Interviewer: Which surface does the binder cover on our target, the metazoan dynein light chain roadblock?

Designer: An exposed strand, the helix beside it and the loop joining them. The binder's fourth strand pairs with that target strand. Every structure and binding change here is a computed prediction, not an observation.

Interviewer: The target sequence is: MSEVEETLKRIQSHKGVLGVIVVNQEGIPIRTTMDNATTVQYAGLLHSLTAKTRVTVRDLDPMNELYFLRIRTKKHEIMVAPDKDYLLIVVQNPSSNS

The starting minibinder is: DDDLYIIEEKKYTFEFDDFKIIVITKKYEDDDGNRYLSVIIRIKDKDIDKIYLEIEVFVKYSGNDNKFEFFIFYLVFN

All replacements are in the binder. Round one changes glutamate 56 to alanine, valine 59 to isoleucine and phenylalanine 71 to lysine. Harmful or helpful?

Designer: Very harmful, the prediction says, with no reliable pose. Alanine cannot keep Glu56's salt bridge to target Arg70, and lysine puts charge where Phe71 lay against target Thr56 and Leu60. Either could matter.

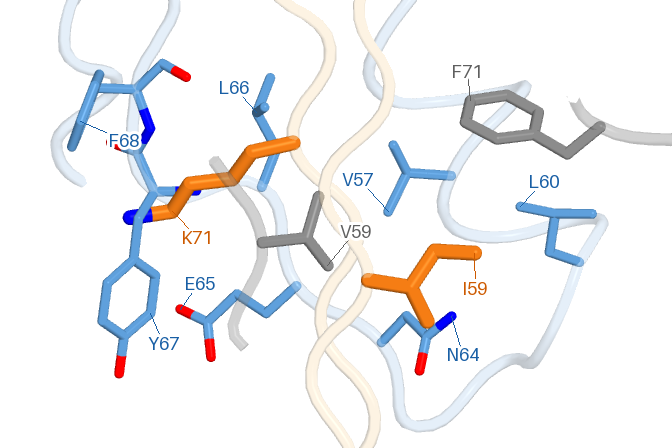
Isoleucine 59 and lysine 71 overlaid near target Val57 and Leu60, with old side chains gray, new ones orange and target residues blue. Throughout, dashed lines are the polar contacts of just the one model drawn; a bond that most other predictions lack is treated as absent in the text.

Interviewer: With isoleucine 51 to lysine, glutamate 56 to aspartate and serine 62 to glutamine, does it bind less well than the best design so far?

Designer: Yes, less well in the prediction, and its placement is uncertain. Aspartate keeps the charge but may fall short of target Arg70. Glutamine may disrupt Ser62's hydrogen bond to target Asp61.

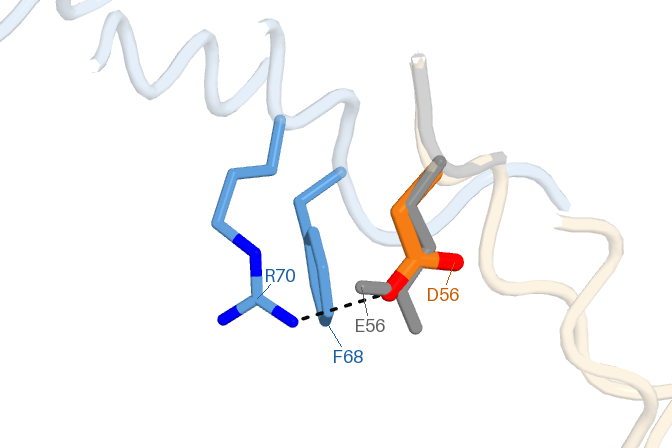
Glutamate 56 to aspartate, beside target Phe68 and Arg70.

Interviewer: How do isoleucine 55 to tyrosine, valine 59 to arginine and phenylalanine 71 to tyrosine stack up?

Designer: Far behind in predicted binding, without a dependable pose. Ile55 rested on target Ile71, and Val59 on target Val57, Asn64 and Leu66. Larger, more polar groups may fit these mostly greasy spots poorly.

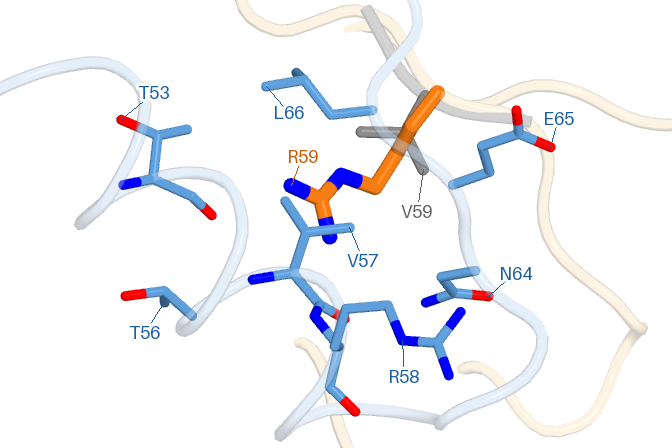
Valine 59 to arginine, overlaid near target Val57, Asn64 and Leu66.

Interviewer: Up, down or flat after glutamate 56 to leucine, valine 57 to methionine and valine 59 to tryptophan?

Designer: Predicted binding is sharply down, with no clear docking. Leucine cannot form the salt bridge. Binder Val57 nestled against target Thr53 and Leu69, and enlarging both valines may crowd the paired strands.

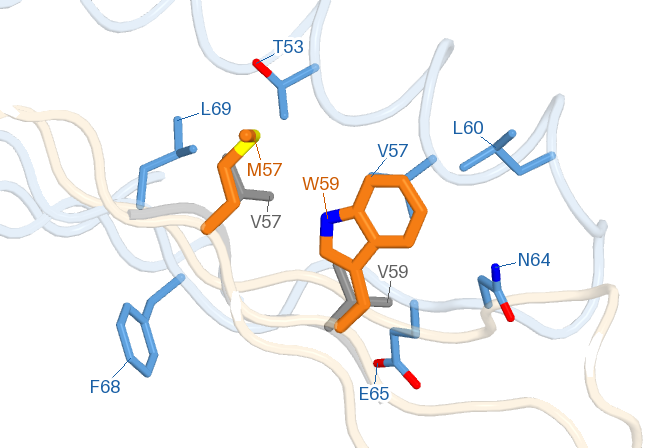
Methionine 57 and tryptophan 59, overlaid near target Thr53, Val57 and Leu69.

Interviewer: Do leucine 53 to valine, valine 59 to alanine and serine 62 to lysine weaken the interaction?

Designer: No, it is predicted to be essentially unaffected. Position 53 stays peripheral, and Ala59 only grazes target Val57 and Leu66. Lys62 loses the bond to target Asp61 but leans on target Met63, perhaps compensating. We keep the starting design.

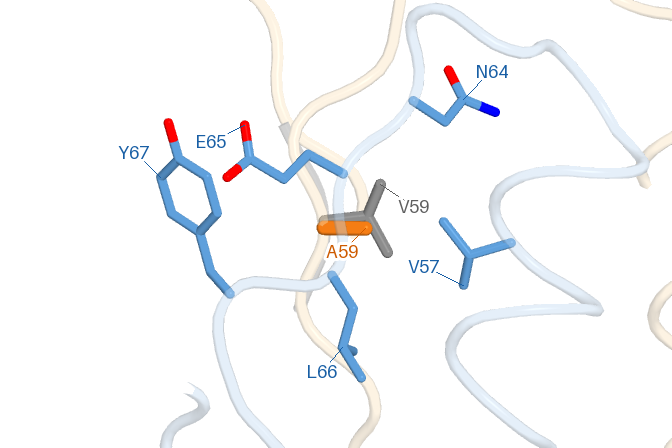
Valine 59 to alanine, near target Val57 and Leu66.

Interviewer: Is binding worse or better with leucine 53 to glutamine, phenylalanine 58 to arginine and lysine 60 to histidine?

Designer: Much worse, as modelled, and no pose is convincing. Phe58 lay against target Tyr67 and Phe68, and Lys60 against that same tyrosine. The replacements probably cover this aromatic patch less well.

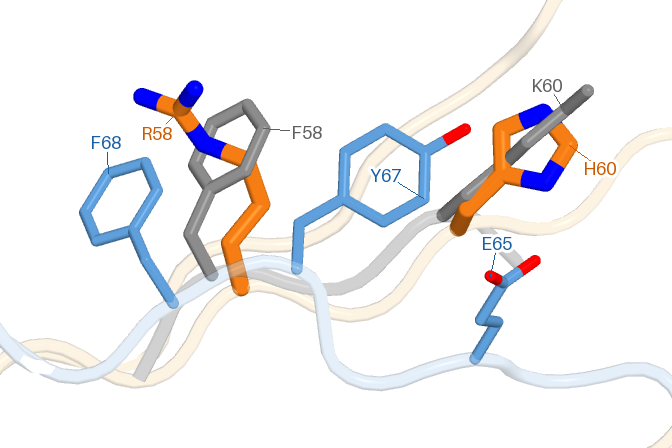
Arginine 58 and histidine 60, overlaid near target Glu65, Tyr67 and Phe68.

Interviewer: Are phenylalanine 58 to methionine, lysine 60 to histidine and phenylalanine 71 to valine harmful or helpful?

Designer: Strongly harmful by prediction, leaving the pose unresolved. Methionine is greasy but offers target Tyr67 and Phe68 no flat ring. Histidine 60 also appeared last round, though, so I cannot single out position 58.

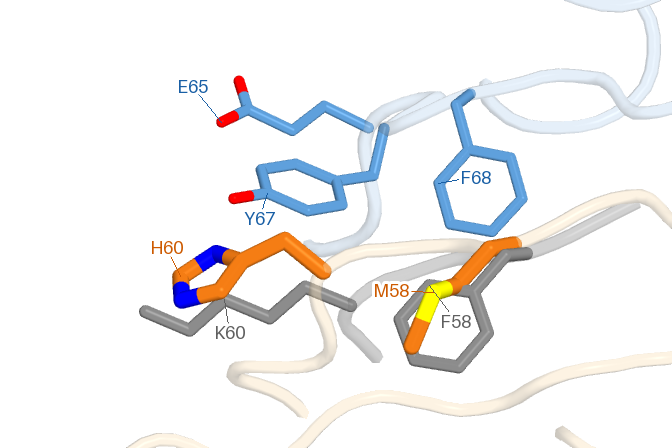
Methionine 58 and histidine 60, beside target Tyr67 and Phe68.

Interviewer: With tyrosine 36 to glutamine, glutamate 54 to arginine and phenylalanine 71 to tyrosine, does it bind less well?

Designer: Yes, far less well in the model, which finds no trustworthy arrangement. Tyr36's ring no longer meets target Tyr67. Glu54 paired with target Arg72 through the backbone, and an arginine there may be repelled.

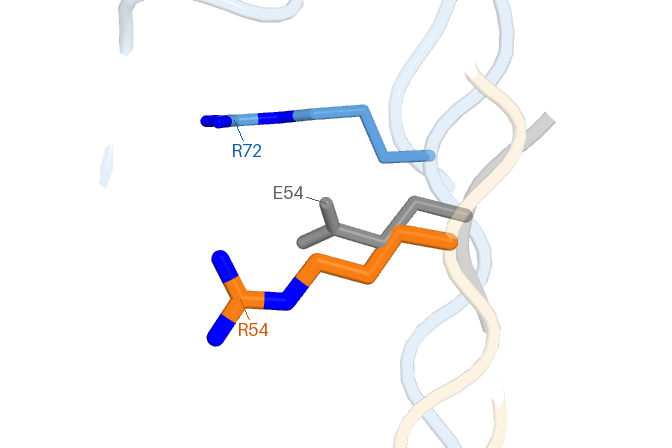
Glutamate 54 to arginine, beside target Arg72.

Interviewer: How do glutamate 54 to lysine, glutamate 56 to glutamine and phenylalanine 68 to tyrosine compare?

Designer: Far behind on predicted binding, with placement unclear. Two negative charges near target Arg70 and Arg72 vanish and a positive one arrives, plausibly a poor match. Tyrosine also adds a hydroxyl to the ring that touched target Leu60.

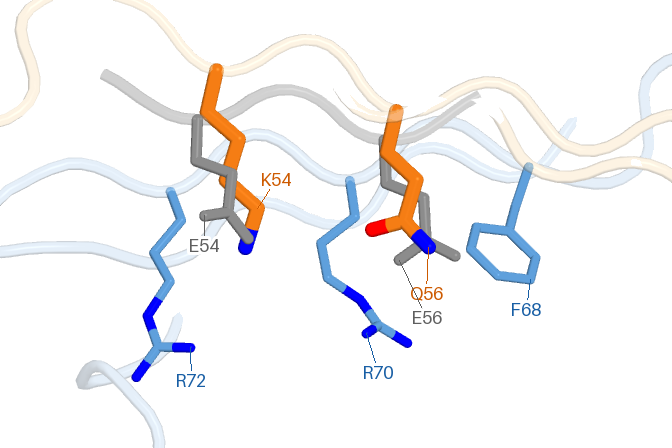
Lysine 54 and glutamine 56, overlaid near target Arg70 and Arg72.

Interviewer: Up, down or flat with glutamate 54 to proline, isoleucine 55 to tryptophan and tyrosine 74 to aspartate?

Designer: Steeply down, by prediction, with no settled pose. Proline lacks a backbone amide hydrogen, so it may break the pairing with target Arg72. Tryptophan may crowd target Ile71, while Tyr74 only brushed target Thr56.

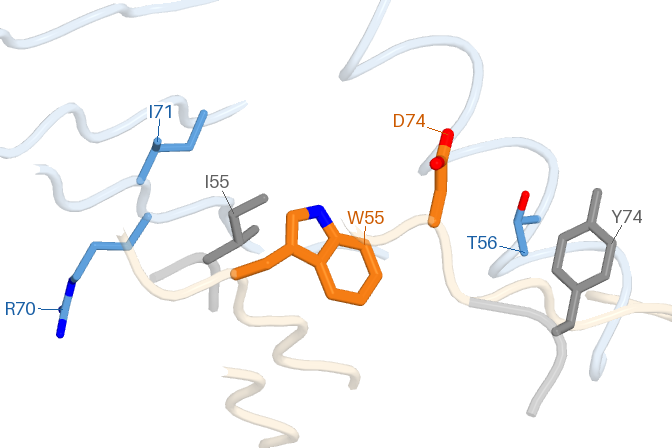
Tryptophan 55 and aspartate 74, overlaid near target Ile71 and Thr56.

Interviewer: Do phenylalanine 16 to leucine, leucine 53 to valine and tyrosine 61 to phenylalanine weaken the interaction?

Designer: No, the predicted interaction hardly changes. Position 16 has no lasting target contact, and 53 and 61 only skim the surface before and after. Binder Phe71 gains contact with target Val57, without evident benefit. The starting design stays.

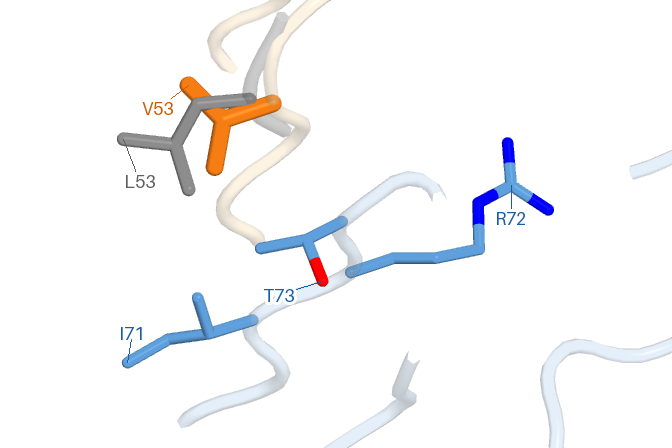
Leucine 53 to valine, near target Ile71, Arg72 and Thr73.

Interviewer: Worse or better with phenylalanine 16 to leucine, tyrosine 61 to tryptophan and phenylalanine 71 to asparagine?

Designer: Much better, the model predicts, and all three carry forward into the best design so far. Asn71 keeps contact with target Leu60 but loses Thr56, while Trp61 still just grazes target Asn64. Elsewhere, binder Ser62 gains a hydrogen bond to target Asn64, binder Asn64 gains one to target Asp61, and binder Phe68 reaches target Val57. The loop and helix may seat better, though no single replacement can take the credit.

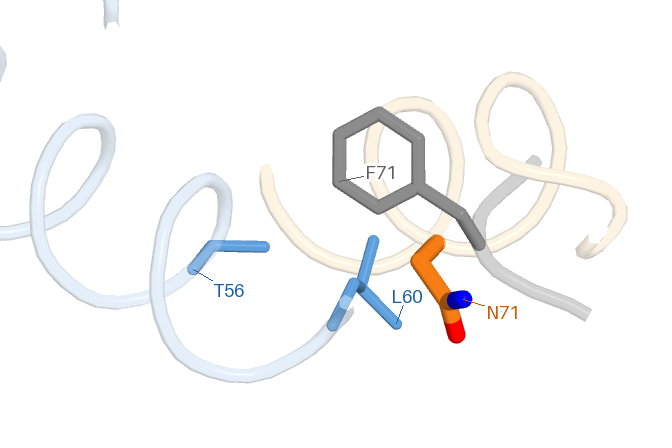
Phenylalanine 71 to asparagine, near target Thr56 and Leu60.

Interviewer: On that design, are isoleucine 40 to histidine, glutamate 56 to lysine and lysine 60 to arginine harmful or helpful?

Designer: Severely harmful in the prediction, with no credible pose. Lysine at 56 puts a like charge where the salt bridge to target Arg70 was, a likely penalty. Ile40 brushed that same arginine.

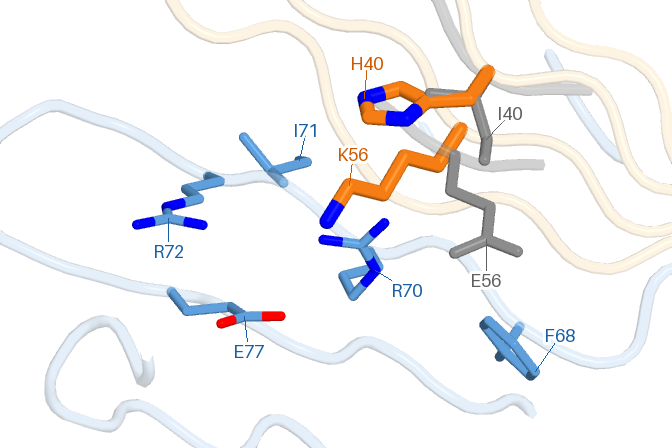
Lysine 56 and histidine 40, overlaid near target Phe68 and Arg70.

Interviewer: With valine 59 to arginine, phenylalanine 68 to serine and isoleucine 72 to proline, does it bind less well?

Designer: Yes, predicted binding falls a long way and the docking is doubtful. Arginine brings charge toward target Val57 and Leu66, serine gives up a greasy surface against target Val57 and Leu60, and proline may distort the binder's helix.

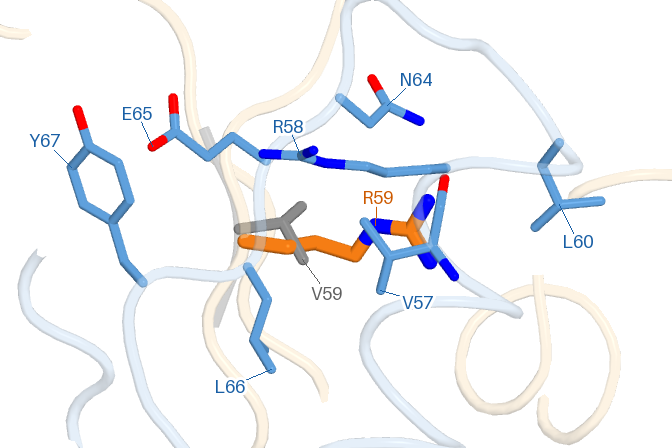
Valine 59 to arginine, overlaid near target Val57, Glu65 and Leu66.

Interviewer: How do arginine 35 to lysine, phenylalanine 68 to leucine and valine 76 to isoleucine stack up against the best design so far?

Designer: Ahead of it in predicted binding, so all three are kept. Leu68 holds target Val57 but releases Leu60, Ile76 newly brushes target Leu49, and position 35 still makes no regular contact. Binder Val59 loses target Glu65 and Leu66, so the contacts don't readily explain the gain.

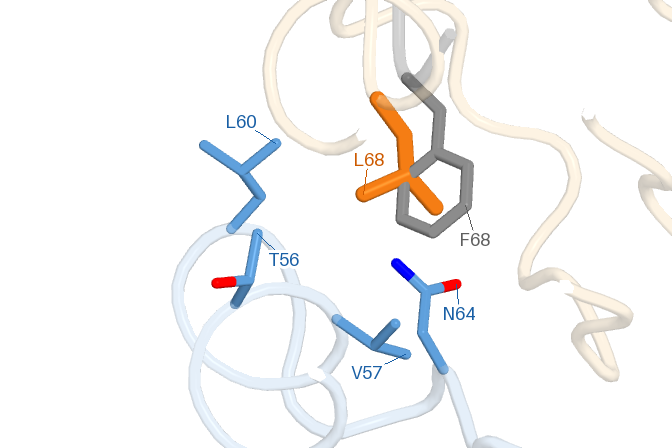
Phenylalanine 68 to leucine, near target Val57 and Leu60.

Interviewer: Up, down or flat after isoleucine 48 to threonine, isoleucine 55 to valine and valine 59 to alanine?

Designer: Far down, as computed. Position 48 remains out of steady contact, Val55 still meets target Ile71, and Ala59 merely skims target Val57. Shrinking two strand residues together may loosen the fit, but alanine 59 was tolerated in round five, so the cause is uncertain.

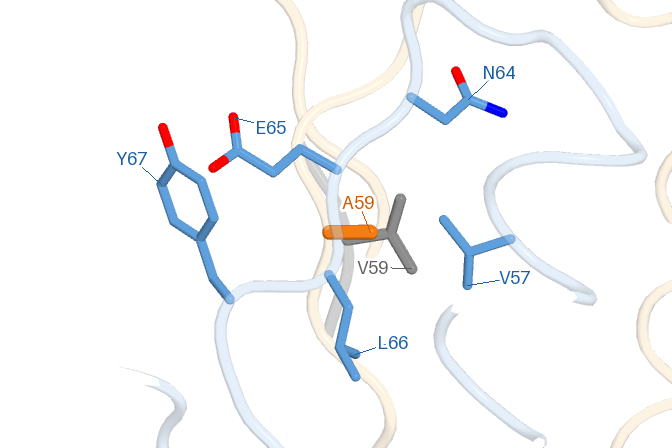
Valine 59 to alanine, beside target Val57 and Leu66.

Interviewer: Do isoleucine 55 to methionine, glutamate 56 to asparagine and valine 57 to alanine weaken the interaction?

Designer: Yes, greatly, the model predicts, and no pose is secure. Asparagine cannot salt-bridge to target Arg70, alanine offers target Thr53 and Leu69 less surface, and methionine lacks the branching that favors strands.

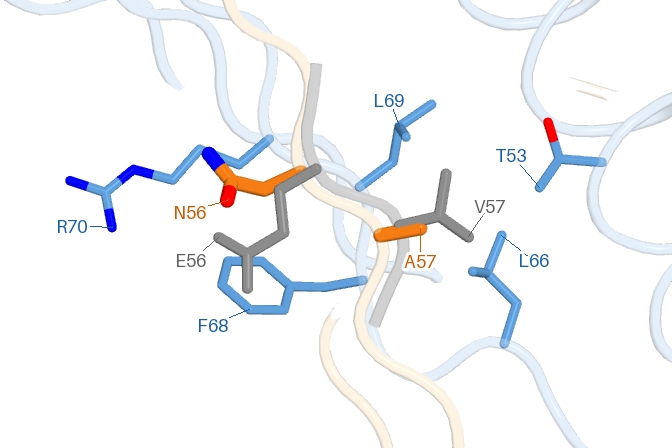
Asparagine 56 and alanine 57, near target Thr53, Leu69 and Arg70.

Interviewer: Which design is best overall?

Designer: The one from round fifteen, which also carries round twelve's replacements. It is predicted to bind far better than the start, with a confidently modelled interface. Its sequence is: DDDLYIIEEKKYTFELDDFKIIVITKKYEDDDGNKYLSVIIRIKDKDIDKIYLEIEVFVKWSGNDNKLEFNIFYLIFN

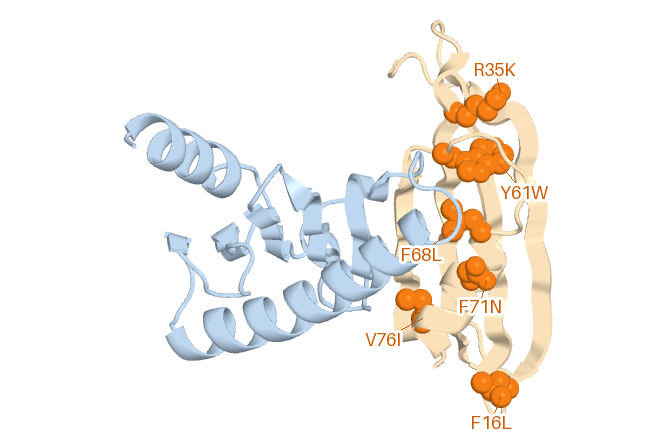
The final complex, target pale blue and binder pale orange, with changed side chains as orange spheres.

Interviewer: What does this target want from a binder?

Designer: The predictions favor a strand paired along the target's Glu65 to Arg72 through binder positions 54, 56, 58 and 60. They favor glutamates at 54 and 56, both salt-bridged to target Arg70 in the final model, and Phe58, Tyr36 and Lys60 covering target Tyr67. Branched greasy residues suit 55, 57 and 59, facing target Ile71, Leu69 and Val57.

Beyond the strand, binder Ser62 and Asn64 supply hydrogen bonds to the target's loop, and Leu68 and Leu75 lie against its helix. Position 71 need not be aromatic.

Since replacements always came in groups, the cautions are inferences: avoid losing the negative charge at 56, positive charge at 54, bulky residues at 55, 57 or 59, and proline in the pairing strand or helix.